Minibinder design against the anaerobic regulatory protein from Mucilaginibacter

Target sequence: MKTLELAIAKHPFFDDLPEEDIRSIAGQANIVNFKEGDVLFKEGDDADKFYLIIKGKVALETYTPGRGVINIQTVEDGEMLGWSWLVAPYKYRFAAKVITKTEMIVINGTQLRADCEKKPVLGYEMMKRMVRAIALRLEQTRLMLMDIYGKRYKKIDHGGYYL

Starting binder: DEERIRARIRLLIEQLDALMDFIPYLNPEVAEEVLEVIDEILEVLFEEHGDDPEARRLVRRFRRVMDYYN

Folding the sequences together gives this model.
Amino acid sequence: MKTLELAIAKHPFFDDLPEEDIRSIAGQANIVNFKEGDVLFKEGDDADKFYLIIKGKVALETYTPGRGVINIQTVEDGEMLGWSWLVAPYKYRFAAKVITKTEMIVINGTQLRADCEKKPVLGYEMMKRMVRAIALRLEQTRLMLMDIYGKRYKKIDHGGYYL
Amino acid sequence: DEERIRARIRLLIEQLDALMDFIPYLNPEVAEEVLEVIDEILEVLFEEHGDDPEARRLVRRFRRVMDYYN
Repeated sequence: MKTLELAIAKHPFFDDLPEEDIRSIAGQANIVNFKEGDVLFKEGDDADKFYLIIKGKVALETYTPGRGVINIQTVEDGEMLGWSWLVAPYKYRFAAKVITKTEMIVINGTQLRADCEKKPVLGYEMMKRMVRAIALRLEQTRLMLMDIYGKRYKKIDHGGYYL
Repeated sequence: DEERIRARIRLLIEQLDALMDFIPYLNPEVAEEVLEVIDEILEVLFEEHGDDPEARRLVRRFRRVMDYYN
């Protein structure tokens, strides 16, 4: 198995993905190293890339009138950076800035989206994994809201196909 | 701090919109559980920020999704 395919197969997002699908994704992917301070994308940019962190830290950032640019979420080892490449209008909704030296899998999001449309089984596997990843991020945001507003939220089971 | 809270609410809104985009691809049991979580979160969001146009839009979207799924 080639270095790129092995990196994809080992990434938690692609856990248990069939080897044929891994090879297909590898055809649209690269391993890229980024330095502290690199800007991956800005709010409003066309979302043509799907980023997955192998090792490192990336800040999701947004501008606020009173505080300037703030870090709203830190994304780390084994996480995907976002879903905007797959969700219309296919625009990044936050900026992304590398916090520490970061190694990433970078996938052509436009082509991957097209492949998912042509291959329903692959499309389903990708949607399932996207939902799981978003639900984990949502739980972090939900816990923050609980701290602020003192409300109780129903817990989500993260096993299997549950959120 | 109010601006930090608003920025995180924007993130929440985007997460909820994304989940609703993916609902049609989920098996029914998972979809139902996701919808229940969305409903719970939207209740809080609308109670605390019900005058926010985006919060109102999300509630309307959620109702359409629920109508389709029922």

All structures and binding outcomes here were computed from modelled interfaces, and none was measured.

Mutant 1. I'd call E36V neutral for predicted binding. Neither the glutamate nor the valine at this position in the binder's second helix made lasting contact with the target, so there was probably little to gain or lose. The starting design remained the running best.

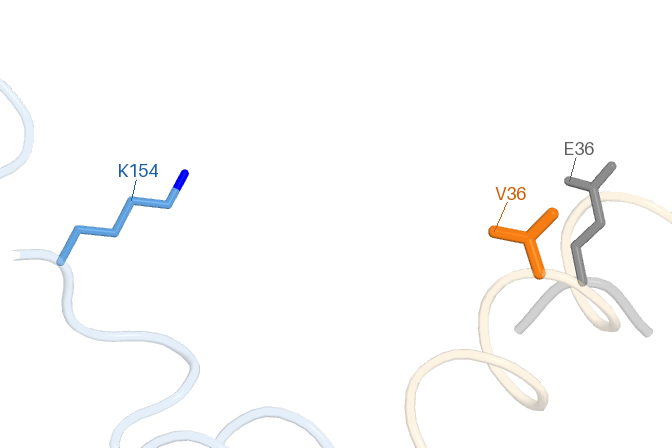
E36V near target K154, with the old side chain in gray, the new one in orange and target residues in blue. Only one of the repeated predictions is pictured each time, with dashes for its possible hydrogen bonds; the text counts only contacts that most of the models share.

Mutant 2. Set against the running best, N27E+E48I was indistinguishable in predicted binding. In the binder's loop, E27 gained a hydrogen bond to target Y124, while in helix 2, I48 rested against target Y149 as the glutamate had. The added bond brought no evident benefit, and neither substitution was kept.

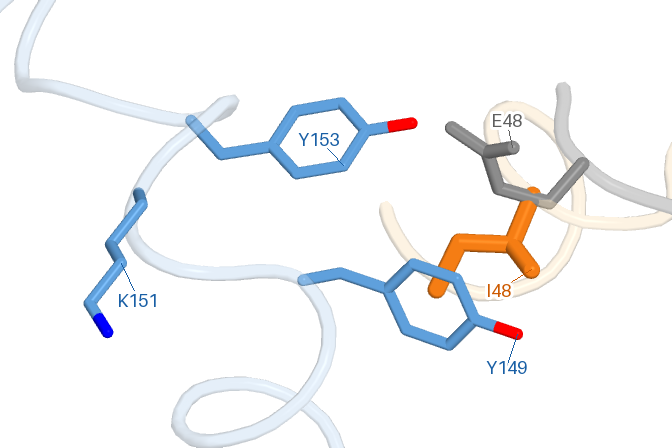
E48I with target Y149, K151 and Y153.

Mutant 3. V37F was predicted to be a far better binder. The valine in helix 2 had only grazed target L138 and I156, whereas the phenylalanine lay against target A135 and L138. The larger side chain probably filled a hydrophobic space that valine left open. Binder E48 also gained a salt bridge to target K151. This became the running best.

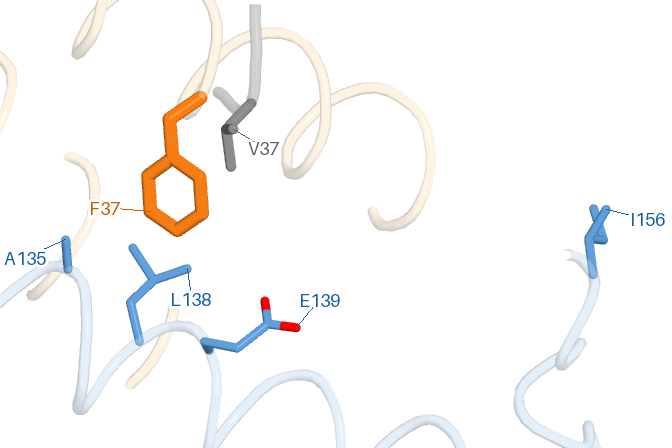
V37F with target A135, L138, E139 and I156.

Mutant 4. With E3V+E47S, the modelled complex was about as stable as before. At the start of helix 1, V3 still touched target T64 and R67 but lost the glutamate's hydrogen bonds to T64 and to the backbone of G66 and R67. In helix 2, S47 gave up a salt bridge to target K151. These polar contacts seemed dispensable, perhaps because water competes for them. The pair was not kept.

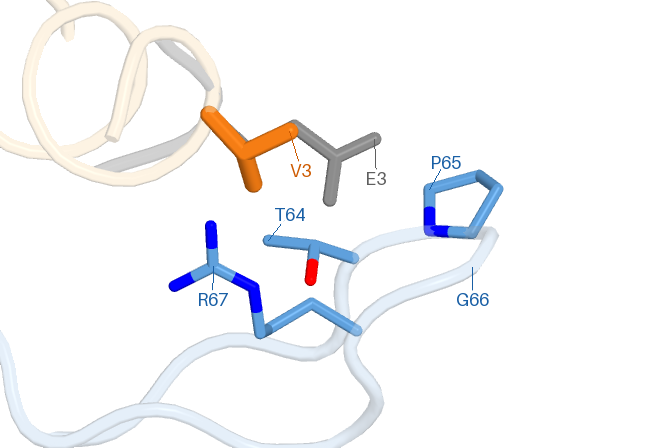
E3V with target T64, P65, G66 and R67.

Mutant 5. I'd call I5R+R8I a winner for predicted binding. In helix 1, R5 kept the isoleucine's contact with target I148 and also reached Y149. I8 lay against target M144 and L145, where the arginine had met only M144. The exchange plausibly covered this nonpolar stretch of target helix more fully, though neither substitution was tested alone. Both entered the running best.

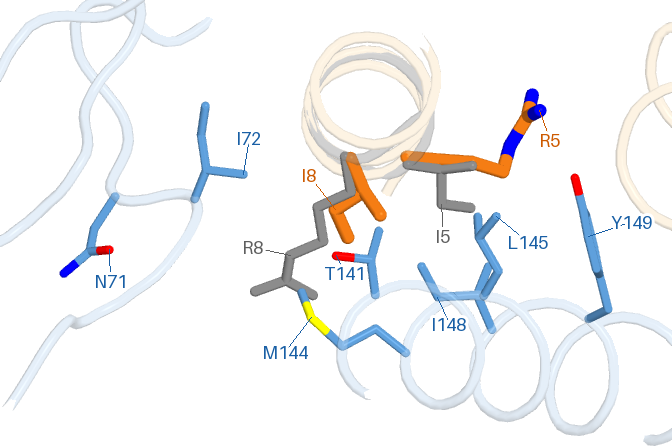
I5R and R8I with target M144, L145, I148 and Y149.

Mutant 6. Compared with the running best, L12N+L19N was far inferior in predicted binding. Both leucines lay on the contact face of helix 1. N12 stayed beside target L138 and formed a hydrogen bond to T141, while N19 kept target I134 but lost V131. Burying polar amides against largely hydrophobic residues probably cost more than the new bond repaid. The leucines stayed.

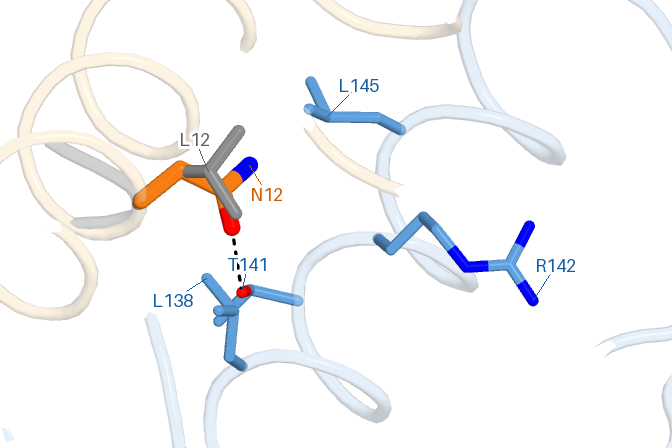
L12N with target L138, T141, R142 and L145.

Mutant 7. L12F+N27K+H49S came out as a better binder in the prediction. F12 kept the leucine's contacts with target L138 and T141 and extended to R142 and L145. K27 lay against target Y124, with a backbone hydrogen bond replacing the asparagine's bond. At the end of helix 2, S49 still touched target Y149 but lost the histidine's hydrogen bond. The ring's wider coverage was a plausible cause, though not an isolated one. All three were carried forward.

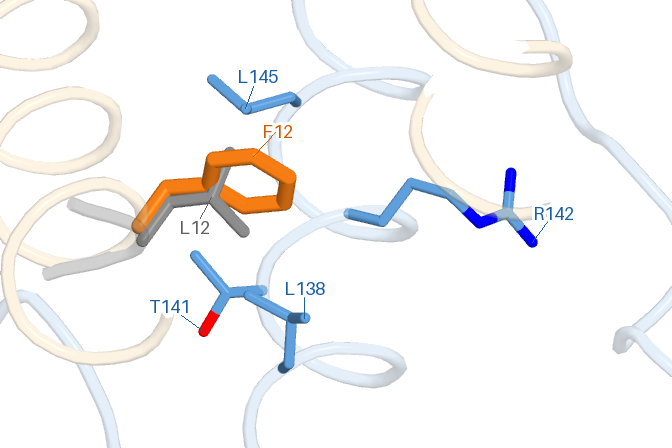
L12F with target L138, T141, R142 and L145.

Mutant 8. Once the binder acquired R10Q+Q15A, the complex was predicted to be far less stable. In helix 1, R10 had formed a salt bridge to target E43 and hydrogen bonds to T62 and the R93 backbone, and Q10 retained only the contact with F94. A15 still met target W83 and L138 but lost R137 and the hydrogen bond to T141. Either shortened side chain could have caused the drop, and both were discarded.

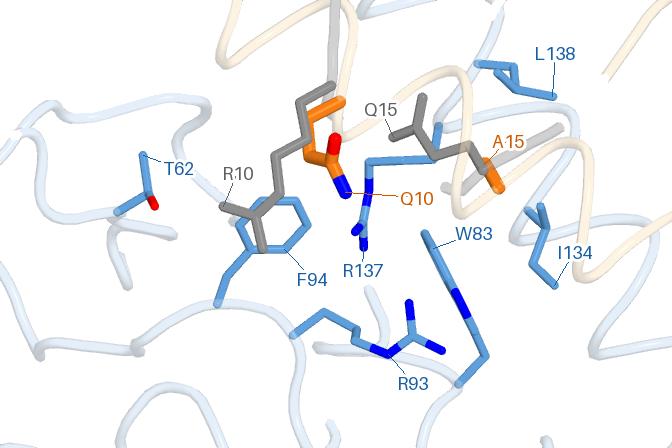
R10Q and Q15A with target T62, W83, R93, F94, R137 and L138.

Mutant 9. I'd call R10N+L19K+E47D a heavy loser for predicted binding. The model could not place this binder reliably, so its new contacts were unknown. The substitutions removed the arginine that paired with target E43, put a charge where leucine had met target V131 and I134, and shortened a glutamate that had no lasting contact. The first two were the likelier causes. None was kept.

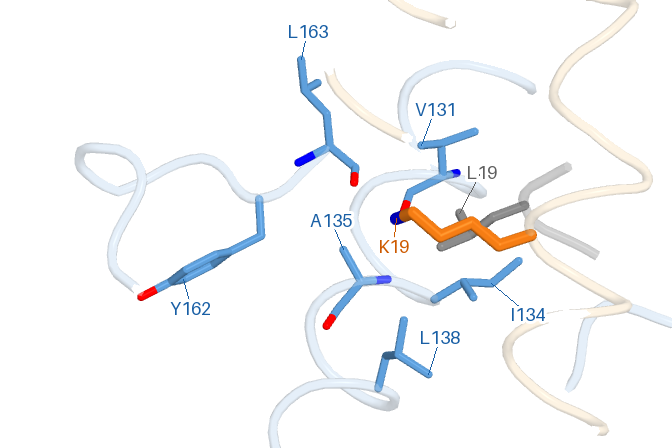
L19K with target V131, I134, A135 and L138.

Mutant 10. Against the running best, the predicted binding of F12Y+Q15E was inferior. Both new side chains kept their predecessors' partners, including the hydrogen bond from position 15 to target T141, so the direct contacts did not explain the loss. Partly burying a new hydroxyl or charge near target L138 may have been costly. F12 and Q15 stayed.

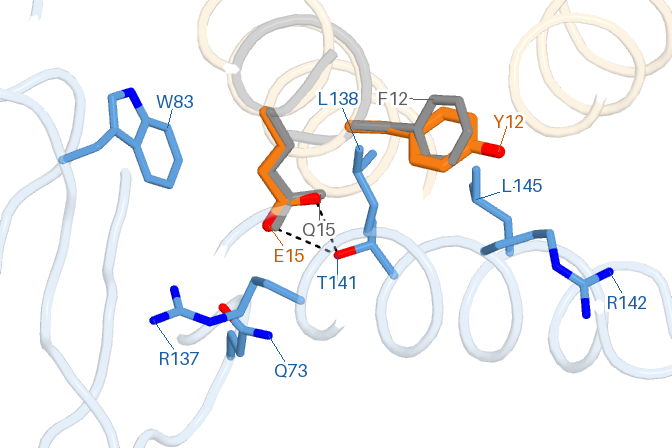
F12Y and Q15E with target W83, R137, L138, T141, R142 and L145.

Mutant 11. The prediction for A7Q+V44D was a better binder. In helix 1, the small alanine had hardly reached the target's strands, whereas Q7 lay against T62, T64 and I72. In helix 2, D44 lost the valine's contacts with target Y153 and I156 but stayed beside R142, which gained a salt bridge to binder E48. Fuller contact with the strands or more negative charge near that arginine could have helped. The pair joined the running best.

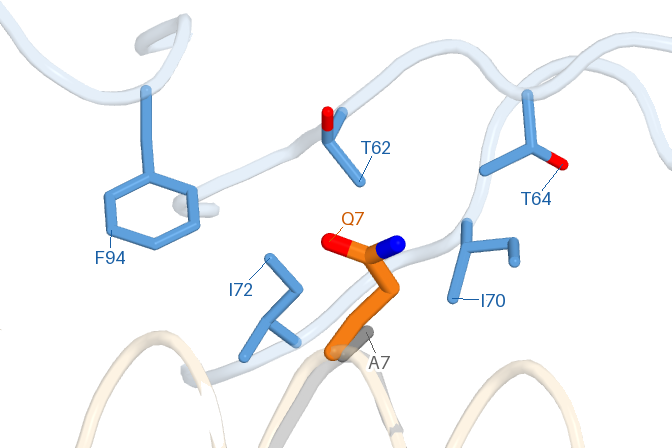
A7Q with target T62, T64, I70 and I72.

Mutant 12. With Y25K+E48D in place, the modelled complex was less stable. At the end of helix 1, K25 still touched target M127, though lysine offers less nonpolar surface than tyrosine. D48 stayed against target M146 and K151 but lost the salt bridge to R142. Since position 48 had earlier tolerated isoleucine, that bridge was an uncertain explanation, and the lost ring may have mattered. Neither substitution was kept.

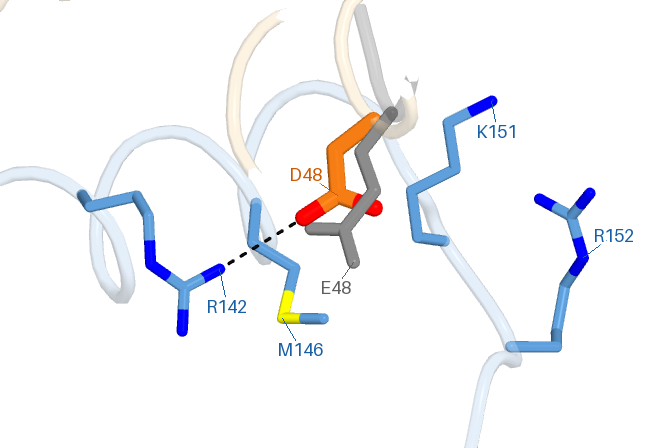
E48D with target R142, M146, K151 and R152.

Mutant 13. I'd call I8Q+F37M neutral for predicted binding. Q8 kept the contacts with target M144 and L145 and added a hydrogen bond to the I72 backbone. M37 kept target A135 but lost I156. Unless opposing effects cancelled, position 8 did not require a purely nonpolar residue, and position 37 needed reach more than an aromatic ring. The running best was unchanged.

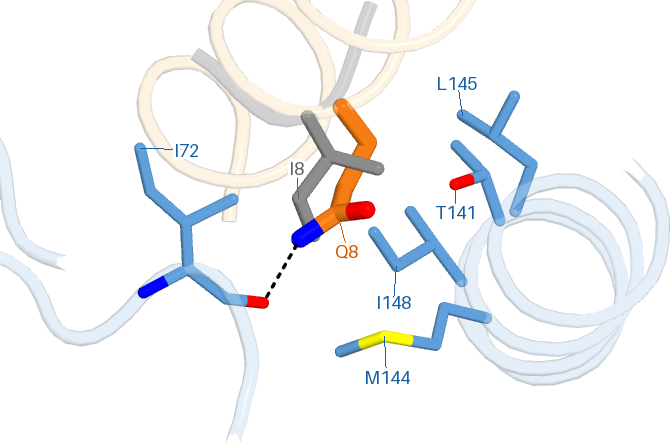
I8Q with target I72, T141, M144, L145 and I148.

Mutant 14. Set beside the running best, Q15R+E33M was inferior in predicted binding. R15 kept the glutamine's contacts and added hydrogen bonds to target Q73 and the R137 backbone, but it brought a positive charge close to R137. Binder E14 also lost its salt bridge to target R93. Position 33 in helix 2 only skimmed the target with either residue, so repulsion or crowding at 15 was the likelier cause. Both substitutions were dropped.

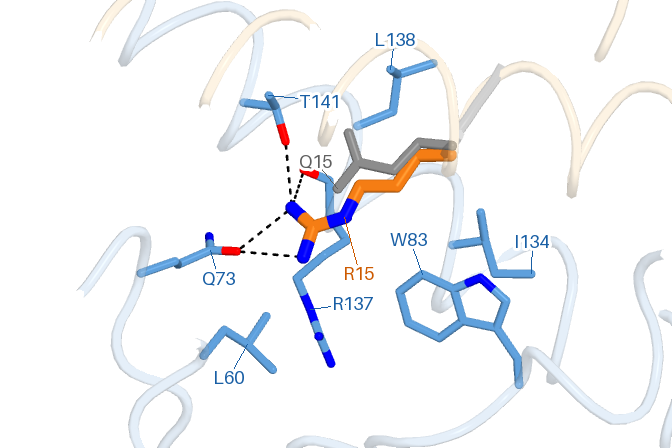
Q15R with target Q73, W83, R137, L138 and T141.

Mutant 15. L16A+F22L+V34T was predicted to be a worse binder. In helix 1, A16 nearly lost touch with target L138, and L22 kept target L86, V87, M127 and V131 but lost M130 and I134. In helix 2, T34 met target V131 as the valine had. Each substitution removed nonpolar surface, so the blame could not be assigned from this mutant alone. None was carried forward.

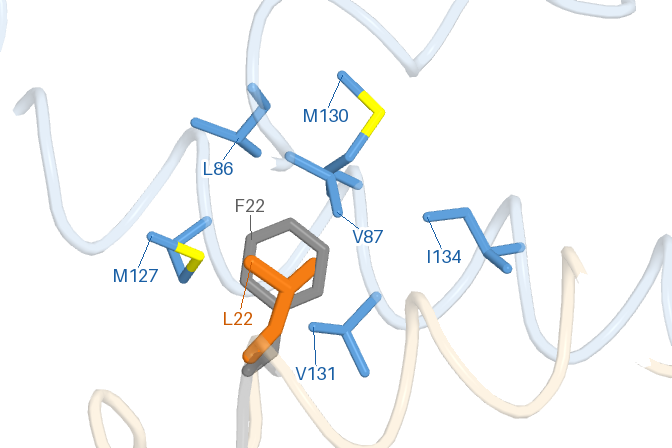
F22L with target L86, V87, M127, M130, V131 and I134.

Mutant 16. With E14D+F22L, the complex was expected to be as stable as before. In helix 1, D14 lost contact with target F94 but preserved the salt bridge to R93. L22 again lost target M130 and I134, this time with no overall penalty, which pointed to L16A, V34T or the combination as the trouble in mutant 15. The running best stood.

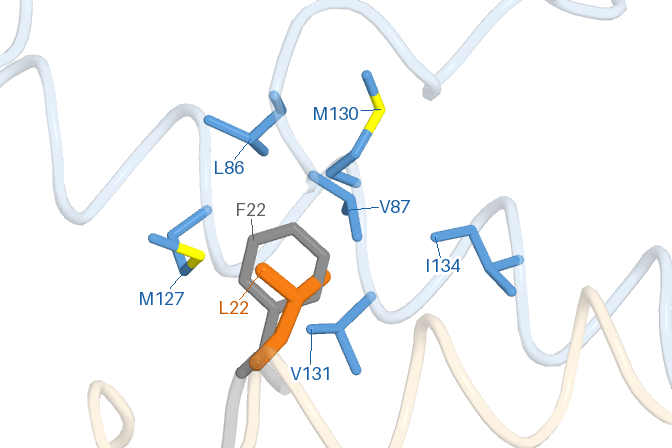
F22L with target L86, V87, M127, M130, V131 and I134.

Mutant 17. I'd call E3S+E14Q a loser for predicted binding. S3 formed a hydrogen bond to target R67 but lost T64 and I70. Q14 kept target F94 but lost R93 and the salt bridge to it. Because valine at 3 and aspartate at 14 had been tolerated, the missing negative charge at 14 was the likelier cause. The pair was not kept.

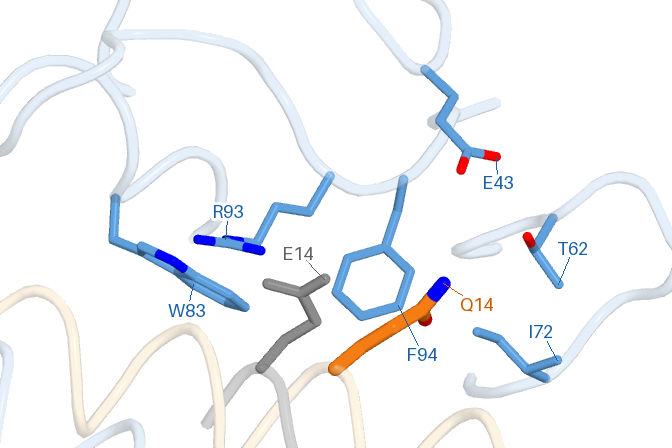
E14Q with target W83, R93 and F94.

Mutant 18. Compared with the running best, E3L was indistinguishable in predicted binding. The leucine kept target T64 and R67 and lost I70. Tested alone, it indicated that position 3 did not need a negative charge despite the neighbouring target arginine. E3 was retained.

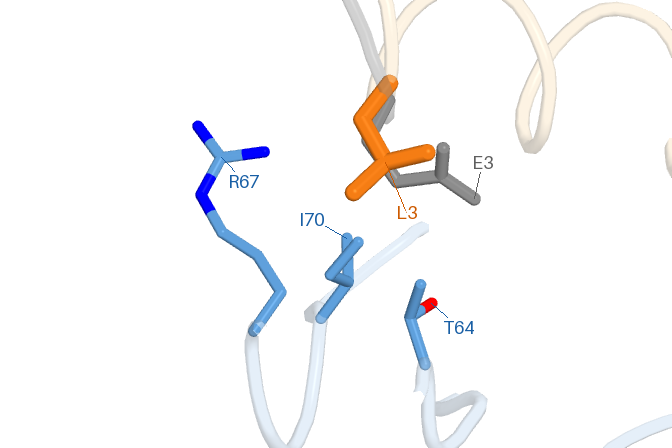
E3L with target T64, R67 and I70.

The best design overall was mutant 11, which carried I5R+A7Q+R8I+L12F+N27K+V37F+V44D+H49S. It was predicted to bind far better than the starting design, and its interface was modelled with confidence.

Final binder: DEERRRQIIRLFIEQLDALMDFIPYLKPEVAEEVLEFIDEILEDLFEESGDDPEARRLVRRFRRVMDYYN

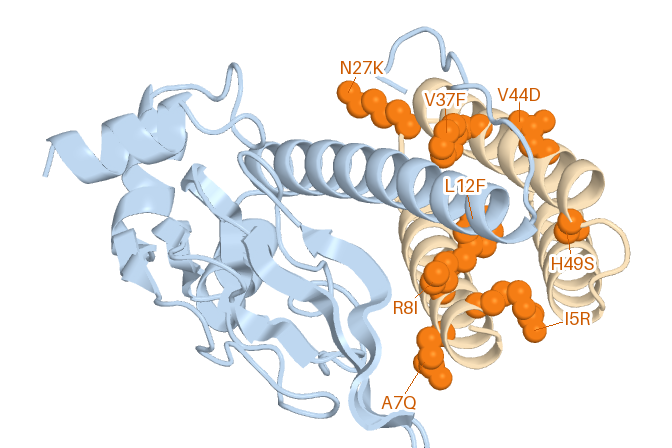
The whole final complex, with the target in pale blue, the binder in pale orange and side chains that differ from the start as orange spheres.

The predictions favored broad hydrophobic coverage of the target's helical surface from M127 to L145. The clearest case was binder position 37, where phenylalanine beside target A135 gave a large gain on its own and methionine appeared to serve too. The favored binder also had phenylalanine at 12 across target L138 to L145, leucines at 16 and 19, and phenylalanine or leucine at 22. Arginine at 5, with isoleucine or glutamine at 8, covered target M144, L145, I148 and Y149.

Among polar residues, the predictions favored arginine at binder position 10 for target E43, an acid at 14 for target R93, and neutral glutamine at 15 for target T141. Glutamine at 7 against the target's strands and aspartate at 44 beside target R142 were favored together. Binder positions 3, 36 and 47 looked permissive.

The changes to avoid, all inferred from combined substitutions, were polar or charged residues at binder positions 12 and 19, shorter residues at 10, a charge or alanine at 15, and loss of the acid at 14. Extra hydrogen bonds did not reliably improve predicted binding, least of all where they came with a polar group on a hydrophobic surface or a positive charge beside target R137.